# Shaping a minibinder for an acidic patch on sirohydrochlorin cobaltochelatase

The surface in question lay on sirohydrochlorin cobaltochelatase from Clostridiaceae, where exposed loops met helices rich in aspartate and glutamate. A 93-residue minibinder covered it with two helices. All the structures and binding effects described here came from computation, and none was measured.

Target sequence: MKAILLVGHGSRAKEAKEVFIKVSRELSNRIDKKVYIAFMENANPSIEDAFLKMKEEGIEEVDVLPYFLFEGIHIKEDIPDILRNMKDEFDIEIVFKRPIEYHSLIVDILIDRLKGEGICI

Starting binder sequence: NNEELRKAVIKMFARLVFQVRKQMREYFQEIEETEDEEERERYEYLYDALYVLKEQAYAAQRKLREGELSREEIEAFRELGKIYRREYLRYAQ

Predicted starting complex, target first:
Amino acid sequence: MKAILLVGHGSRAKEAKEVFIKVSRELSNRIDKKVYIAFMENANPSIEDAFLKMKEEGIEEVDVLPYFLFEGIHIKEDIPDILRNMKDEFDIEIVFKRPIEYHSLIVDILIDRLKGEGICI
Amino acid sequence: NNEELRKAVIKMFARLVFQVRKQMREYFQEIEETEDEEERERYEYLYDALYVLKEQAYAAQRKLREGELSREEIEAFRELGKIYRREYLRYAQ
């Protein structure tokens, strides 16, 4: 059984967590697949918590999709290290996908934001 | 054999990292919730110390996974893991 794990950085703000969950639900609906969520460091569920749940639910293969704009130290080193430990512990096949980085749709989002309201400093 | 020992030492570091990351999340929650500046600074110090320990444990795992290591080298990593566990206990409650 195959699933998707959406990984976020983790946020101190409740609103940011709610946005991440909204993205995960919309992704799941659009691709008609179960999407699990995890946070890298500072929120629950952790990546380890998500893998335990996936194993308990019979998942054998997972695409790990990072919700980061840029490849940084988290993507380059920390997440792969965590995922190697998860593979060793749970024997789940893992594919680590690319972060968002550049996509023409991001430019479209920025243009749309320019049309919106702002806060004058 | 060397392969079995190597895998066991990698797993020892994985268990340490799991505990370190769990403790880091708990300290991060305290950093957000406490209103006392001195308590916040103490939790930040502990969180940062565990972050460094986590990165050191990952570095050890990468070396263990990469190479053809002698038994003596693998045993040196096992001893290092014991040192890192002692460090973890210093920073955990």

The binder's first helix ran past the target's R12 and the loop around N42, while its second faced the target helix spanning E77 to D88. Each candidate was made from the best design so far and compared with it. Swaps always refer to binder residues.

## The third helix

The first candidate, L80H, was predicted to bind about as well as the start. Neither leucine nor histidine kept contact with the target, and the swap was dropped.

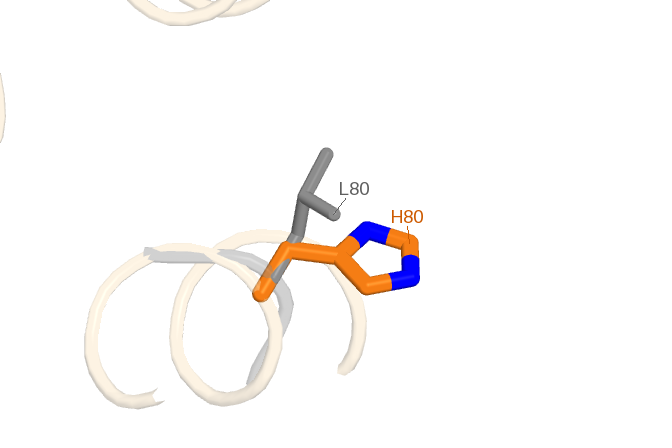
L80H, with the old side chain gray and the new one orange; target residues, blue in these close-ups, are too distant to appear here. In every panel, a dashed line is a polar contact in that particular model; some don't hold up in repeat predictions, and the text doesn't count them.

K82R likewise left predicted binding essentially unchanged. It traded one positive side chain for another away from the interface. Although the binder's Y51 now rested against the target's H74, the starting design stayed in place.

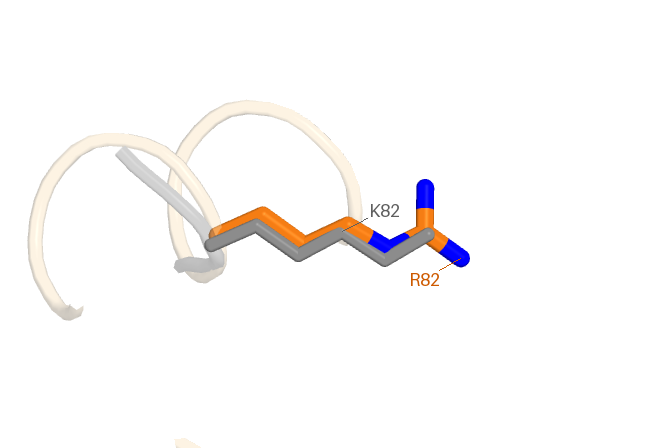
K82R, with no target residue near enough to draw.

## Beside the N42 loop

With R25S, predicted binding again hardly moved. Arginine had only grazed the target's A43, N44, S46 and E48, whereas the serine residue formed a backbone hydrogen bond with R12. The long side chain seemed dispensable, but the swap was not kept.

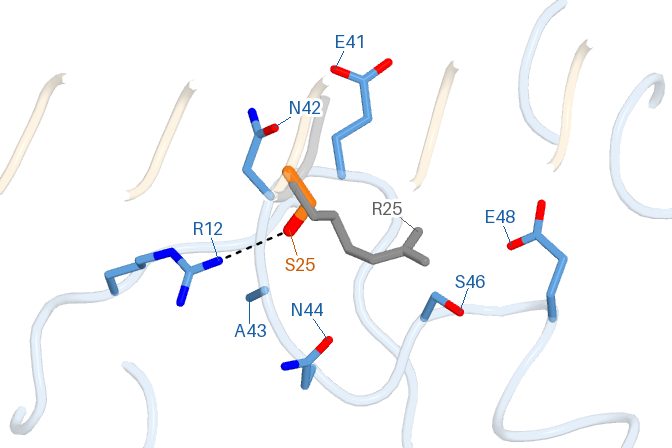
R25S near the target's R12, N42, A43, N44, S46 and E48.

Together, L5R and Y47K were predicted to improve binding, and both were carried forward. Position 5 had no lasting target contact either way, and K47 merely brushed the target's N42, to which tyrosine had hydrogen-bonded. These contacts did not explain the gain, though added positive charge may have suited the acidic surface.

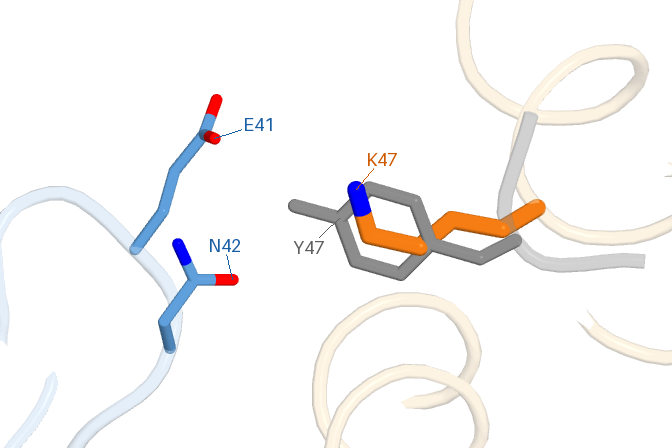
Y47K beside the target's E41 and N42.

## Across the central helices

The Y58F candidate was predicted to bind better and became the best design so far. Tyrosine had lain against the target's D78 and D81; phenylalanine kept those contacts and also reached I82. Removing the hydroxyl probably let the ring settle against that hydrophobic side chain.

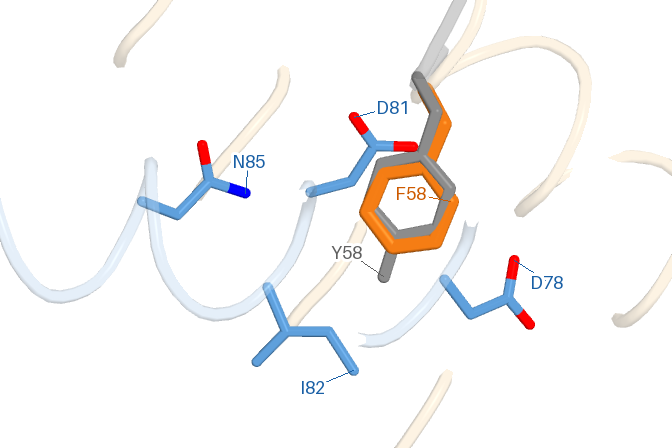
Y58F among the target's D78, D81, I82 and N85.

Combining A14S, V17L and F28Y was predicted to impair binding. S14 added a hydrogen bond to the target's N85, L17 skimmed the same residue, and Y28 kept phenylalanine's contacts with R12 and N42. Elsewhere, however, the binder's K54 lost its salt bridge to D78, and F58 lost touch with D78 and I82. Those losses may have outweighed the new bond, and the trio was discarded.

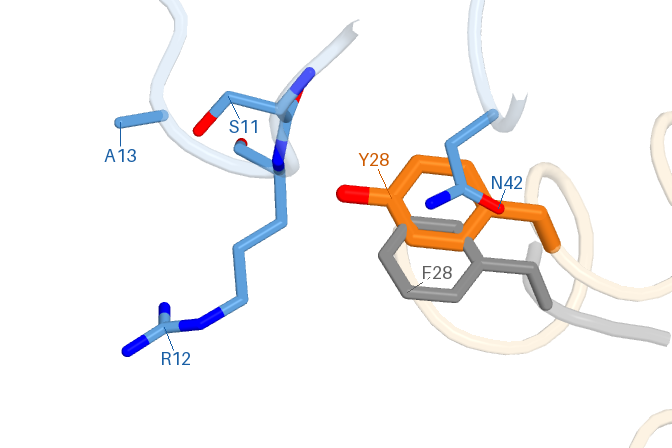
F28Y near the target's S11, R12, A13 and N42.

F58I was predicted to bind far worse and was rejected. Isoleucine still met the target's D78 and D81 but no longer I82. Being hydrophobic was apparently not enough; the position seemed to need the reach and flat shape of the phenyl ring.

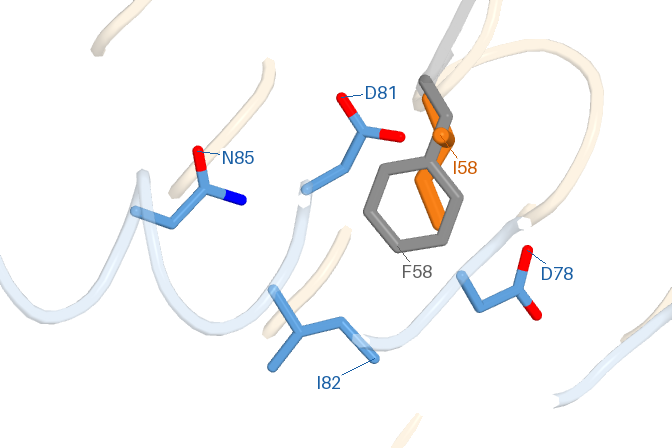
F58I facing the target's D78, D81, I82 and N85.

## The loop and its acidic neighbours

Pairing F18I with F28Y was predicted to impair binding, so neither was retained. I18 still lay against the target's E48, and Y28 against R12 and N42. The binder's R25 even gained contact with E41 and a hydrogen bond to the backbone of A43, so the contacts offered no clear explanation.

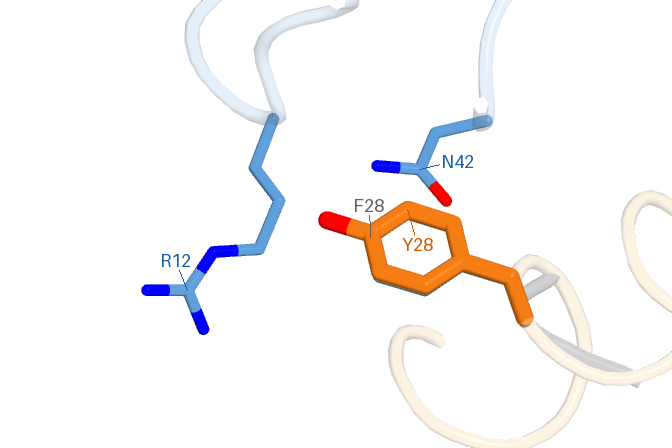
F28Y beside the target's R12 and N42.

The next candidate combined R25T, K47Y and E55K, and was predicted to bind better. T25 nestled against the target's N42 and A43, where arginine had rested on S46. The restored Y47 lay against N42 and hydrogen-bonded to it. E55 had put negative charge near the target's E77 and D78, whereas K55 formed salt bridges with both. The binder's R21 and M24 also engaged E41, by salt bridge and by packing respectively.

Turning repulsion into attraction was a plausible source of the gain, but no swap was tested alone. All three entered the best design so far.

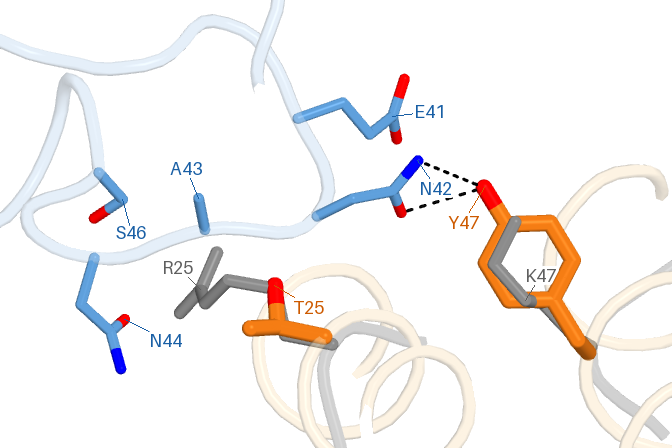
R25T and K47Y around the target's E41, N42, A43, N44 and S46.

## Along the first helix

F28V was predicted to impair binding and was set aside. Valine still touched the target's N42, as phenylalanine had, but presumably covered less of it.

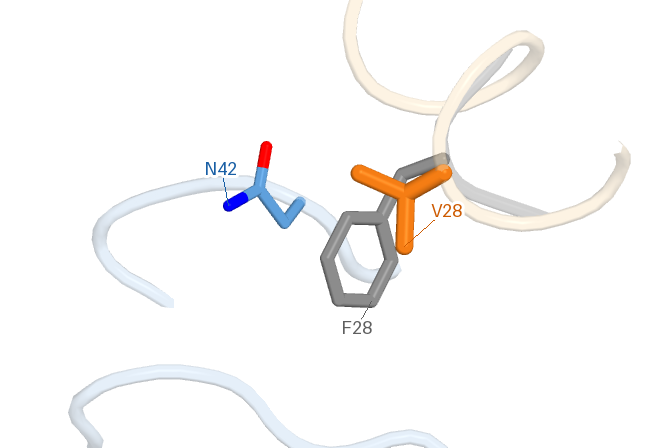
F28V next to the target's N42.

For R21Q, the prediction was far worse binding. Arginine had formed salt bridges with the target's E41 and E48, hydrogen-bonded to the backbone of M40 and lain against I82. Shorter, neutral glutamine only rested on S46 and E48, and the binder shifted. Its T25 moved from N42 to N44 and D49, while A14 left N85 and M24 left E41. Arginine, which stayed, appeared to anchor the helix.

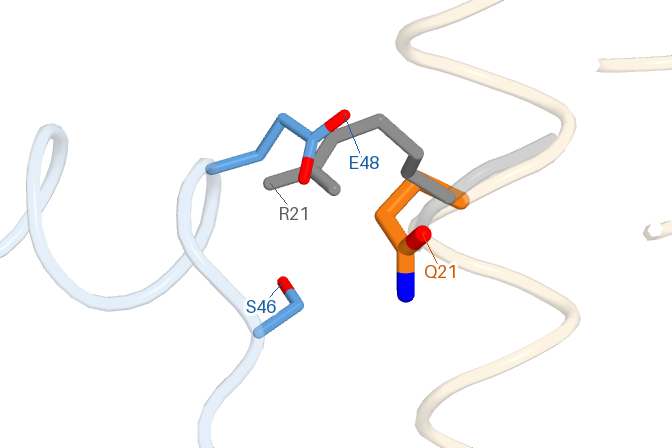
R21Q near the target's S46 and E48, with the old binder laid onto the new pose.

A candidate carrying A14V, F28M and Y51G was predicted to bind worse and was not adopted. V14 touched the target's E89 as well as N85, M28 stayed on N42, and position 51 had no stable contact before or after. Yet the binder lost its salt bridges from R21 to E41 and from K55 to E77, along with M24's contact with E41. Glycine may have loosened the second helix, though its effect was not isolated.

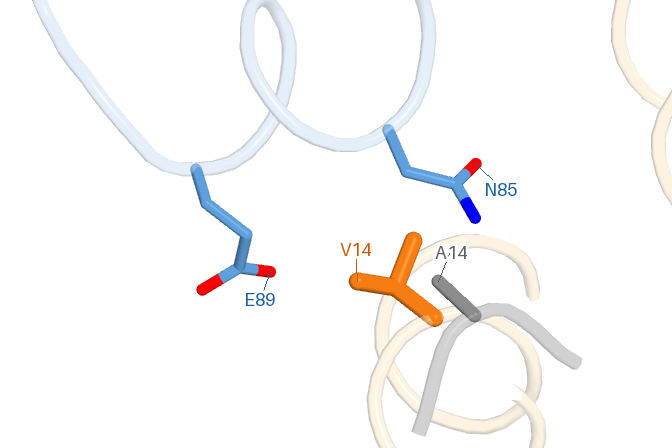
A14V beside the target's N85 and E89.

F28N, too, was predicted to impair binding, and phenylalanine remained. Asparagine touched the target's N42 without gaining a hydrogen bond. As with valine, a smaller side chain seemed a poor substitute for the broad ring.

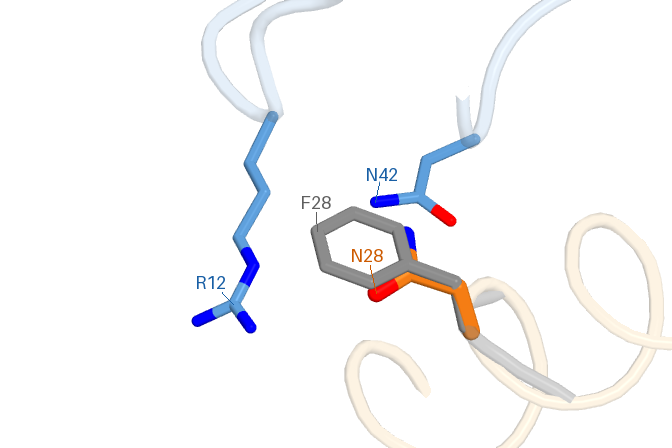
F28N near the target's R12 and N42.

The R21I candidate was predicted to bind far worse and was dropped. Isoleucine preserved contact with the target's I82 but gave up the bonds to M40, E41 and E48, and the binder's M24 left E41. A new salt bridge from the binder's K22 to D49 evidently did not compensate. Taken with glutamine, this pointed to arginine's charge and hydrogen bonding as the important features.

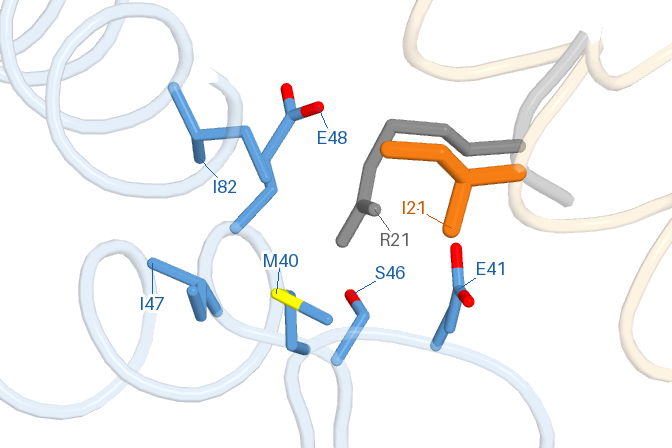
R21I among the target's M40, E41, S46, I47, E48 and I82.

## The flanks and the second helix

F28Y, E32S and R65H together were predicted to impair binding and were not kept. Y28 added contact with the target's R12, but S32 offered it a hydrogen bond in place of glutamate's salt bridge. H65 hydrogen-bonded to the target's R84 while giving up arginine's links to N85 and D88. The binder's R21 and M24 also lost their interactions with E41. Fewer charge pairs could account for the decline.

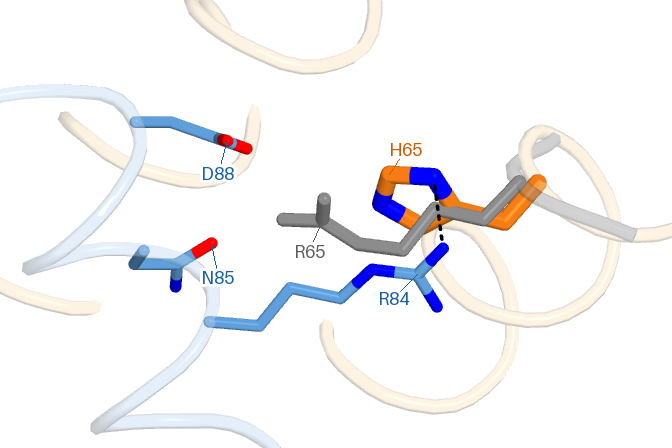
R65H beside the target's R84, N85 and D88.

With A14S, K55R and F58Y, the binder was predicted to bind far worse. S14 again hydrogen-bonded to the target's N85, and R55 kept lysine's salt bridges to E77 and D78. But Y58 retained only D81, losing D78 and I82, and the binder's K54 lost its bridge to D78. This fitted the earlier preference for phenylalanine, although the other swaps may have contributed. None was carried forward.

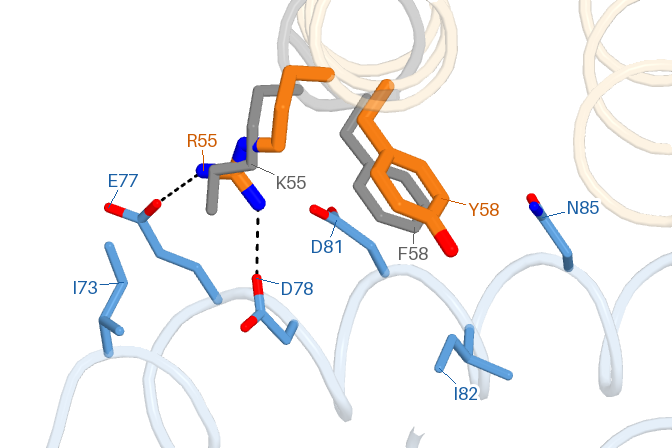
F58Y and K55R facing the target's I73, E77, D78, D81, I82 and N85.

## What the target wanted

The best design overall carried L5R, R25T, E55K and Y58F, with tyrosine back at position 47. It was predicted to bind far better than the start, with a confidently modelled interface.

Final binder sequence: NNEERRKAVIKMFARLVFQVRKQMTEYFQEIEETEDEEERERYEYLYDALYVLKKQAFAAQRKLREGELSREEIEAFRELGKIYRREYLRYAQ

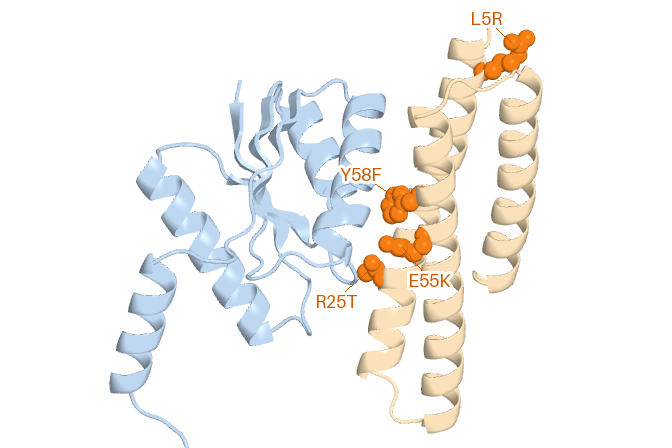
The final complex, with the target pale blue, the binder pale orange and side chains that differ from the start as orange spheres.

The predictions favored arginine at binder position 21, bridging the target's E41 and E48, and phenylalanine at 58, reaching I82. They also favored phenylalanine at 28 against the target's N42; tyrosine appeared there only in combinations, all predicted to bind worse.

Around these positions, the favored design matched charges. Its K54, K55, R62 and R65 met the target's E41, E77, D78, D81 and D88, while its E32 met R12. Its compact T25 and hydrogen-bonding Y47 lined the N42 loop, although their individual contributions remained unresolved.

The predictions argued against neutral replacements at 21, isoleucine or tyrosine at 58, small side chains at 28 and, less certainly, negative charge at 55. They gave little reason to pursue a new hydrogen bond at the expense of existing salt bridges or packing.